The nanobody covers a largely nonpolar patch on an HD domain-containing protein from Eubacteriales, where an N-terminal loop lies beside helices bearing aliphatic and aromatic side chains. All structures and changes in binding described here are computed, not measured.

Target sequence: MDKLLDLTRDFDAAKAAFEAYLDEYDRADDKIHLKIVHTYGVVDASEDIARRMGLDEEDVQLAKVIGLLHDIGRFEQIRRFDSFEPGTM

Starting nanobody: EVQLVESGGGLVQAGESLRLSCAASGSTSNILAFGWYRQPPGKQREGVAAILAFVLPTYAESVKGRFAISKANAKNTVYLQMNSLRPEDTAVYYCKVEGILGEYWGQGTQVTVSS

Backbone model:
């Protein structure tokens, strides 16, 4: 049975897609690694806040997915620009 | 308020390809995901593919390897590339957008695959 994943309310499915996307990146690169750690830290914080607010499980899942996605464009930016244009900030 | 415009449906022979598109307009700053659903004749609607943040696709098992969802160059627009079509892919295909405040559905576009 093929169920369309309600990806915004199914963090496990969203995480699987995110991990597959990361397979295209060098996880050993320090900036990529740090961004991954930061992303999952935001996910954990988002979950904690949502549960403290008393949100139901669907909204907790949504909060986690928003945390997972909040900085998603940064991985490609790091790969494309930090390899050829030294940049800080 | 998000408005969706779907296009690209039609009648094709088995084995051929079609590309559907879905363009969102209106209050689009809070869109999290685009999804494609289909309703085969006499059956309930089922999920086909979705893409989070324009970069994280996922697929129903029945379409993996044949269909691809992707971001178009146009703003807030995604494609569903449907390759190696089969008669069982015949359905009305609907775009869905999930935002922070709710979900929005397109009007549907008919895809008919003849043998």
């Amino acid at each position: 049975m093929d169920k369309l994943l309600d990806l915004t309310r199914d963090f496990d499915a969203a995480k699987a897609a995110f991990e597959a996307y990361l397979d295209e990146y060098d996880r050993a690169d320090d900036k990529i690694h740090l961004k991954i750690v930061h992303t999952y830290g935001v996910v954990d914080a988002s979950e904690d806040i949502a549960r403290r607010m008393g949100l139901d499980e669907e909204d907790v899942q949504l909060a986690k997915v928003i945390g997972l996605l909040h900085d998603i464009g940064r991985f490609e930016q790091i790969r494309r620009f930090d390899s050829f244009e030294p940049g800080t900030m | 308020e998000v408005q969706l415009v779907e296009s690209g449906g039609g009648l094709v022979q088995a084995g051929e390809s079609l590309r559907l598109s879905c363009a969102a307009s209106g209050s689009t700053s809070n869109i999290l995901a685009f999804g494609w659903y289909r309703q085969p004749p006499g059956k309930q609607r089922e999920g086909v593919a979705a893409i989070l943040a324009f970069v994280l696709p996922t697929y129903a098992e029945s379409v993996k390897g044949r269909f691809a969802i992707s971001k178009a160059n146009a703003k807030n627009t995604v494609y569903l590339q449907m390759n190696s079509l089969r008669p069982e892919d015949t359905a009305v295909y609907y775009c869905k957008v999930e935002g922070i405040l709710g979900e929005y559905w397109g009007q549907g576009t008919q895809v008919t695959v003849s043998s």

Residues are numbered sequentially along each chain, not by an antibody scheme. Each mutant is built from and compared with the reference, the best design so far.

## Mutant 1: V55P/G99T

Binder V55, in CDR2, rests against target Y21 and I72, while G99 in CDR3 has no lasting contact. Does V55P/G99T leave the target bound more firmly than the reference does?

No, far less firmly, the prediction says. No reliable complex emerges. Proline may distort CDR2, or threonine may restrict a backbone that needs glycine, but the pairing hides which matters.

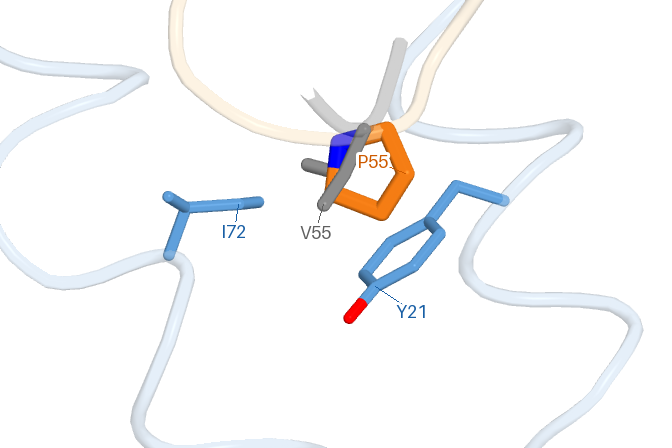
V55P, overlaid on the earlier pose, near target Y21 and I72, with the old side chain gray, the new one orange and target residues blue. Each close-up shows one of several predicted models, with close polar atoms joined by dashes; the discussion ignores those that don't recur across predictions.

## Mutant 2: A50L/L52G

In CDR2, binder A50 grazes target L4, L5 and L7, and L52 nestles against L7, A14 and L69. Is A50L/L52G a tighter or a looser binder than the reference?

Much looser, as modelled, with no dependable pose. Glycine removes a side chain that bridges the target's loop and helices, and leucine may crowd position 50. Either could be responsible.

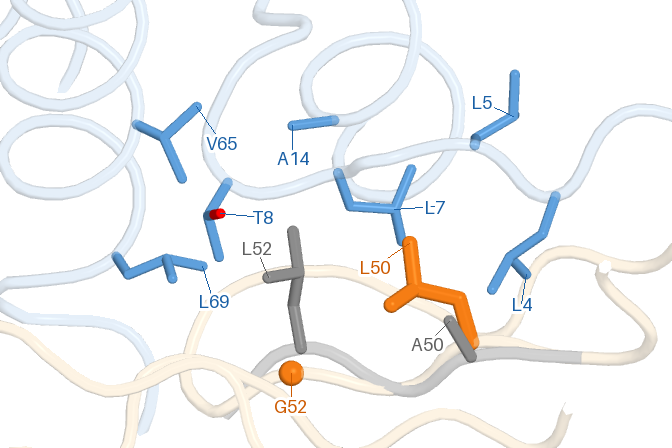
A50L/L52G, overlaid on the earlier pose, with target L4, L5, L7, A14 and L69.

## Mutant 3: A50W

Binder A50 only brushes the leucines of the target's loop. Would A50W alone compromise the binder's hold?

Yes, it is predicted to weaken it severely. The model cannot place the binder with confidence, probably because the indole ring needs more room than the loop leaves.

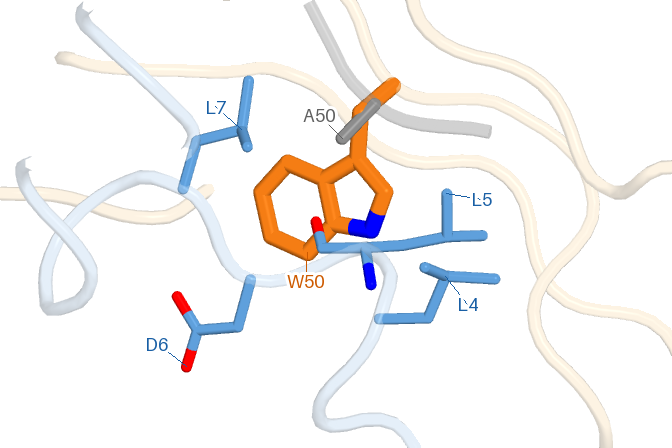
A50W beside target L4, L5, D6 and L7.

## Mutant 4: A53G/P57T

Binder A53 leans on target L69, and P57, also in CDR2, skims A17. Does A53G/P57T bind more firmly than the reference?

Yes, more firmly by prediction, and it becomes the reference. G53 now only grazes L69, and T57 still skims A17, so these contacts do not explain the gain. The loop may settle more comfortably, though neither change can be credited alone.

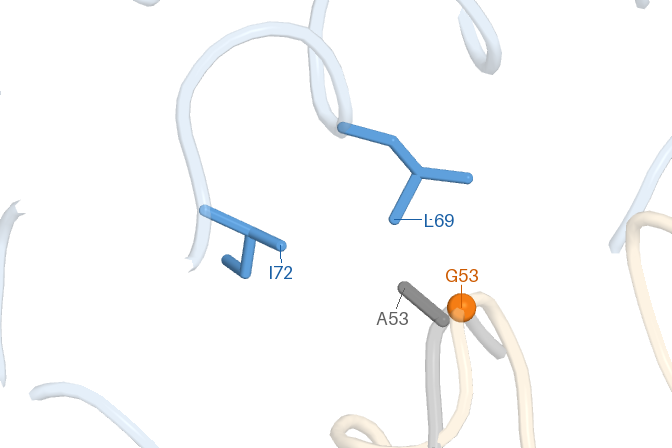
A53G near target L69 and I72.

## Mutant 5: L56F/G99F

Binder L56 in CDR2 sits among target A17, F18, Y21 and I72, and the backbone of G99 now hydrogen-bonds to target R9. Is L56F/G99F tighter or looser than the reference?

Far looser in the calculation, which finds no trustworthy arrangement. A phenyl ring could overfill the pocket around 56 or disturb the backbone at 99.

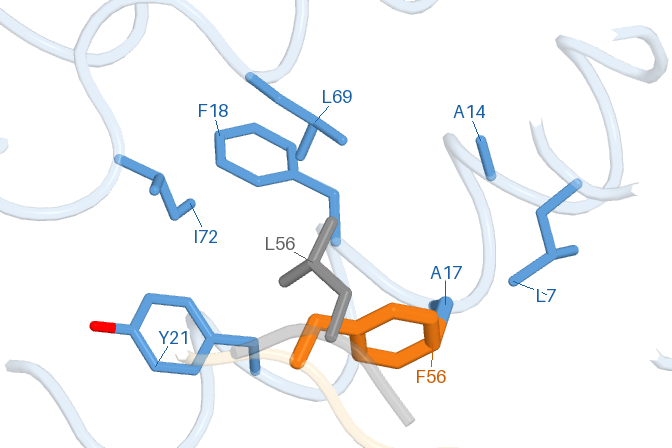
L56F among target A17, F18, Y21, L69 and I72.

## Mutant 6: T58A

Binder T58, in CDR2, lies against target L7. Would T58A compromise the hold?

Unlikely; the hold is predicted to tighten, and T58A is carried forward. A58 keeps the L7 contact, and binder A50 now meets L7 too. A smaller side chain without a hydroxyl plausibly lets this leucine settle closer.

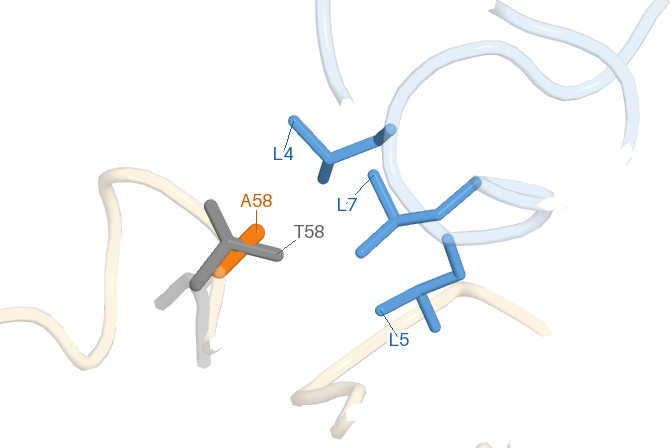
T58A with target L4, L5 and L7.

## Mutant 7: L32Q

Binder L32, in CDR1, presses against target T8 and I66. Does L32Q leave the target more firmly bound?

No, predicted binding is far weaker, and the binder's placement becomes uncertain. A polar amide is probably a poor substitute for leucine against the hydrocarbon of I66.

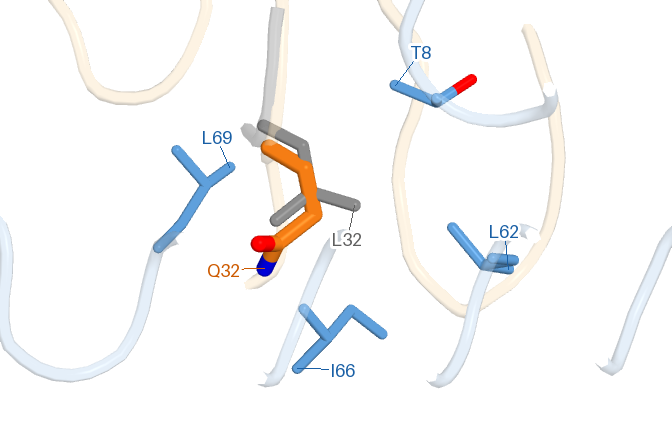
L32Q with target T8, L62, I66 and L69.

## Mutant 8: L32W/A58G

Binder L32 contacts target T8 and I66, while A58 touches L7. Relative to the reference, is L32W/A58G tighter or looser?

Much looser, by prediction, with no credible pose. Tryptophan may be too bulky despite being hydrophobic, and glycine gives up the methyl group facing L7. Their effects cannot be separated.

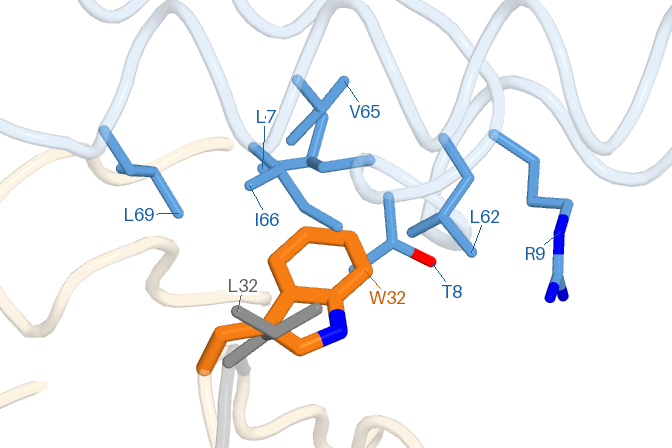
L32W, overlaid on the earlier pose, near target T8, L62, V65 and I66.

## Mutant 9: L56I

Binder L56 occupies the pocket formed by target A17, F18, Y21 and I72. Would its isomer, in L56I, compromise the hold?

Yes, the modelled hold weakens. I56 reaches the same residues, but binder L52 loses target V65 and A58 loses L7, although binder E98 gains a salt bridge to R9. Branching nearer the backbone may shift CDR2 and spoil its neighbours' fit.

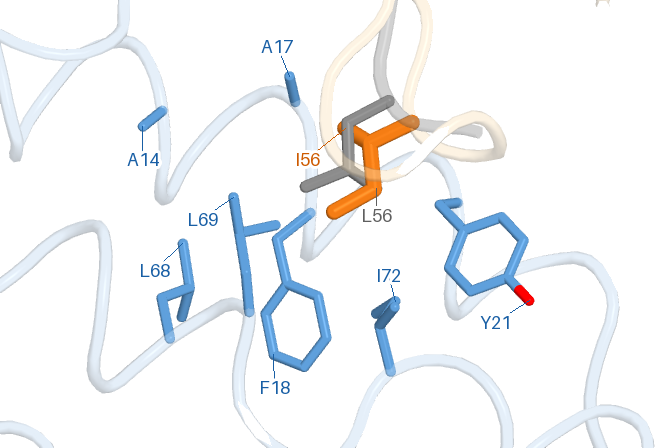
L56I among target A17, F18, Y21 and I72.

## Mutant 10: G53L

Binder G53 makes only glancing contact with target L69 and I72. Does G53L bind more firmly than the reference?

No, less firmly in the prediction. The binder adopts another pose, with L53 against target A63 and I66. The original arrangement seems to lack room for leucine here.

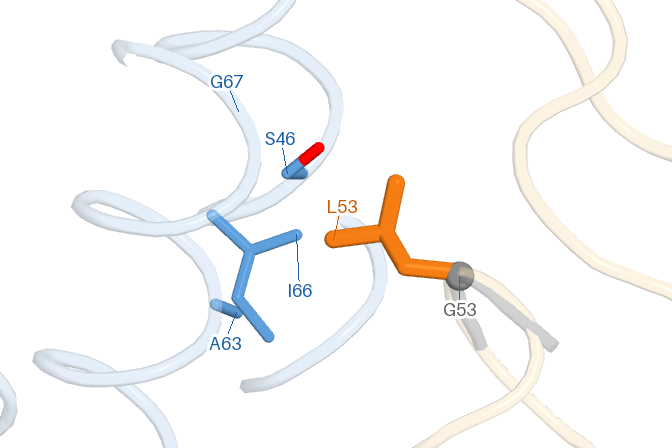
G53L near target A63 and I66, with the old binder overlaid on the new pose.

## Mutant 11: A33Q

Binder A33, in CDR1, just reaches target T8. Is A33Q a tighter or a looser binder?

Tighter, as computed, and it becomes the reference. Q33 hydrogen-bonds to the backbone of target L5 and L7 and lies against T8. Binder E98 gains contact with D6 but loses its hydrogen bond to T8, and A50 eases off L7. Glutamine probably helps by satisfying backbone groups that a loop, unlike a helix, often leaves free.

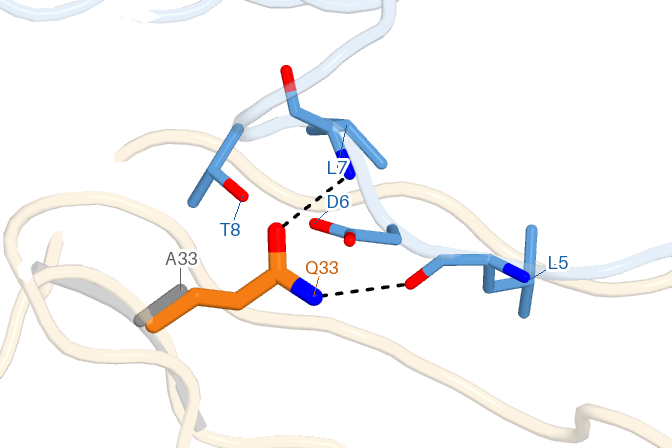
A33Q alongside target L5, D6, L7 and T8.

## Mutant 12: N30D

Binder N30, in CDR1, has no persistent contact with the target. Would N30D compromise the hold?

Unlikely; the predicted hold stays about the same, and the reference keeps N30. D30 also stays clear of the target, so its charge presumably has little to act on.

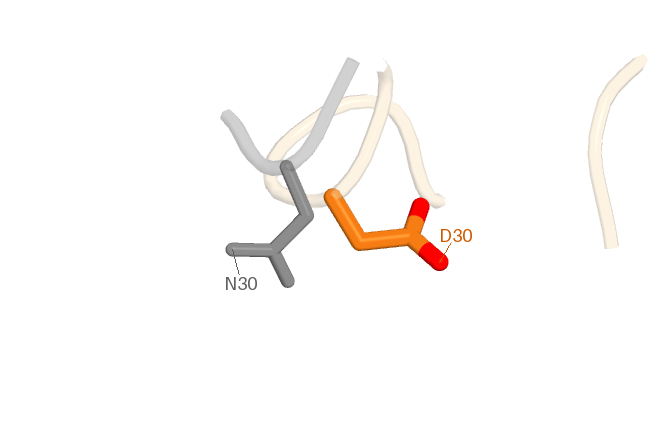
N30D, with no target residue close enough to draw.

## Mutant 13: L52I/G53S

Binder L52 touches target L7, A14, V65 and L69, and G53 brushes L69 and I72. Does L52I/G53S hold the target more firmly?

No, far less firmly, according to the model. I52 keeps L7 and L69 and picks up T8, but loses A14 and V65, while S53 remains marginal. Binder L56 trades I72 for L69, and I100 loses I66. Either change could have nudged the binder out of its close fit to the helices.

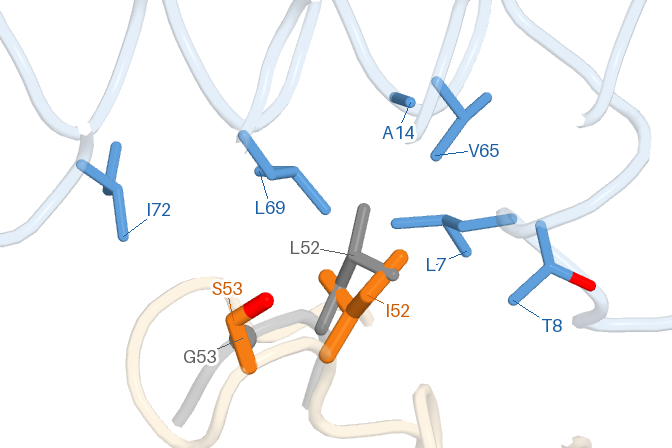
L52I/G53S with target L7, T8, A14, V65, L69 and I72.

## Mutant 14: T57G

Binder T57 lightly touches target A17. Is T57G tighter or looser than the reference?

Looser, by prediction. G57 still grazes A17, and binder E98 gains a salt bridge to R9, so the contacts do not explain the loss. Glycine may leave the backbone next to L56 too flexible.

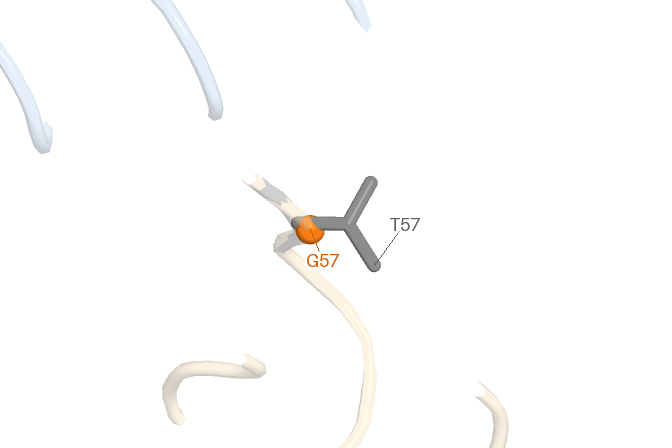
T57G, with no target residue near enough to be shown.

## Mutant 15: A50M

Binder A50 now skims target L5 and L7. Would A50M compromise the hold?

Yes, the computed hold weakens. M50 makes fuller contact with both leucines, and the salt bridge from binder E98 to R9 appears, but binder Y37 loses L4 and A58 loses L7. As with tryptophan, extra bulk here probably displaces the target's loop.

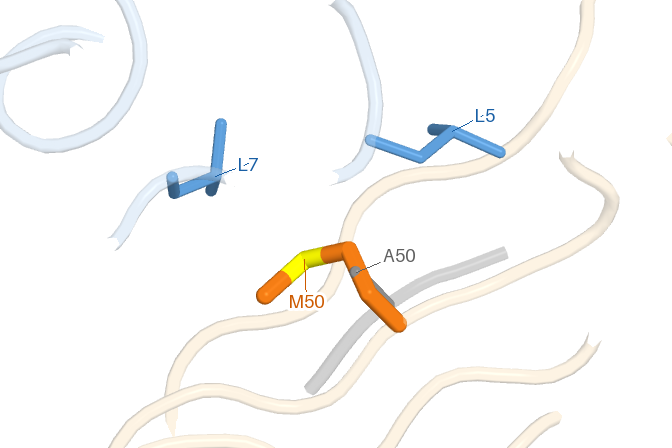
M50, introduced by A50M, beside target L5 and L7.

## Mutant 16: L32N

Binder L32 still rests on target T8 and I66. Does L32N leave the target bound more firmly?

No, far less firmly, as predicted. N32 makes no stable contact. Binder I31 takes up I66, A50 meets L5 and L52 meets T8, while Y37 loses L4, L52 loses V65 and L56 loses Y21. Together with L32Q, this suggests that a nonpolar side chain here steadies the whole interface.

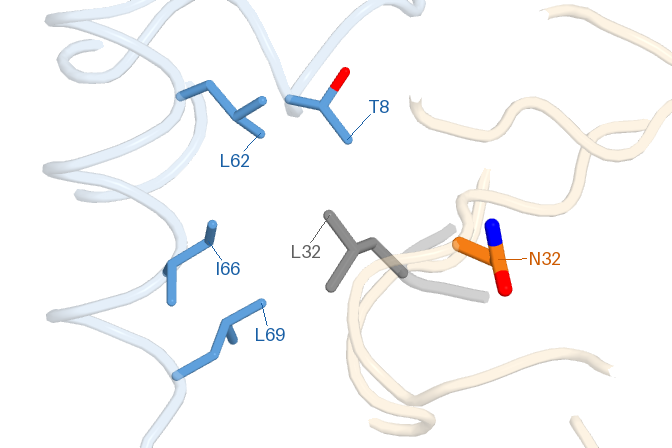
L32N with target T8, L62, I66 and L69.

## Mutant 17: L52W/I100D

Binder L52 spans target L7, A14, V65 and L69, and I100 in CDR3 lies against I66. Is L52W/I100D tighter or looser than the reference?

Far looser in the prediction, with no convincing complex. Tryptophan may overfill the site, and aspartate would put a charge against a nonpolar surface. Either might suffice.

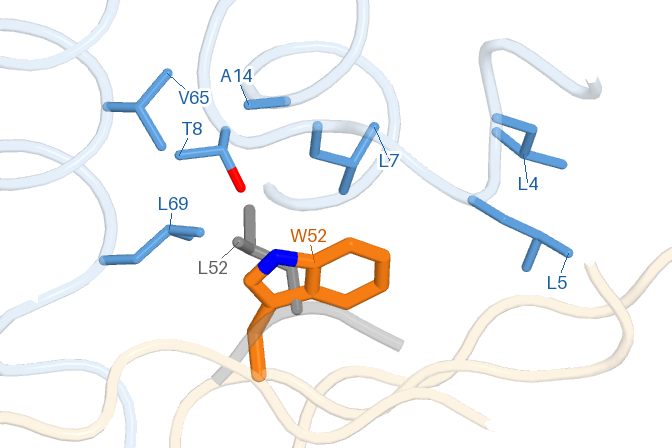
L52W among target L7, A14, V65 and L69.

## What this target wants

The best design is mutant 11, which carries A33Q/A53G/P57T/T58A. It is predicted to bind far better than the starting nanobody, and its interface is modelled with confidence.

Final sequence: EVQLVESGGGLVQAGESLRLSCAASGSTSNILQFGWYRQPPGKQREGVAAILGFVLTAYAESVKGRFAISKANAKNTVYLQMNSLRPEDTAVYYCKVEGILGEYWGQGTQVTVSS

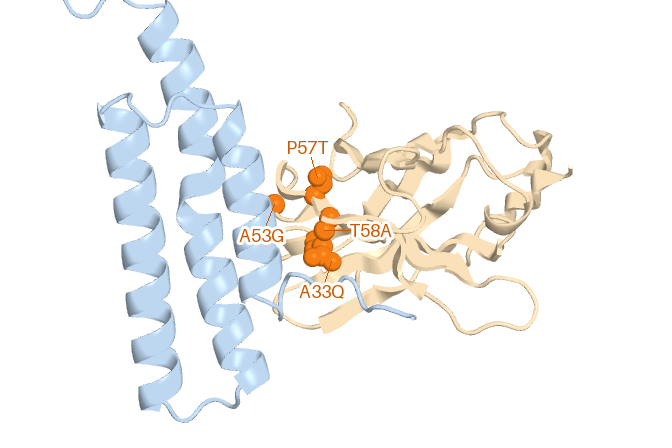
The final complex, with the target pale blue, the binder pale orange and side chains that differ from the start as orange spheres.

The predictions favor medium-sized aliphatic side chains against the target's helices. Binder L32 and I100 cover target I66, L52 spans L7, A14, V65 and L69, and V55 and L56 meet Y21 and I72, with L56 also reaching A17 and F18. The evidence for leucine is most direct at 32 and 56, since positions 52, 55 and 100 change only in double mutants.

Along the target's N-terminal loop, they favor glutamine at binder position 33 to hydrogen-bond with the backbone, and small alanines at 50 and 58 that leave room for L7, while framework Y37 rests against L4. Glycine at 53 and threonine at 57 are favored as a pair, and position 30 accepts asparagine or aspartate.

The predictions argue against amides at 32, bulk at 50 or 53, isoleucine at 56 and glycine at 57. An added contact is not enough, since the salt bridge from binder E98 to target R9 appears in several mutants with weaker predicted binding. What they favor is a close nonpolar fit, with polar groups placed where the target offers a partner.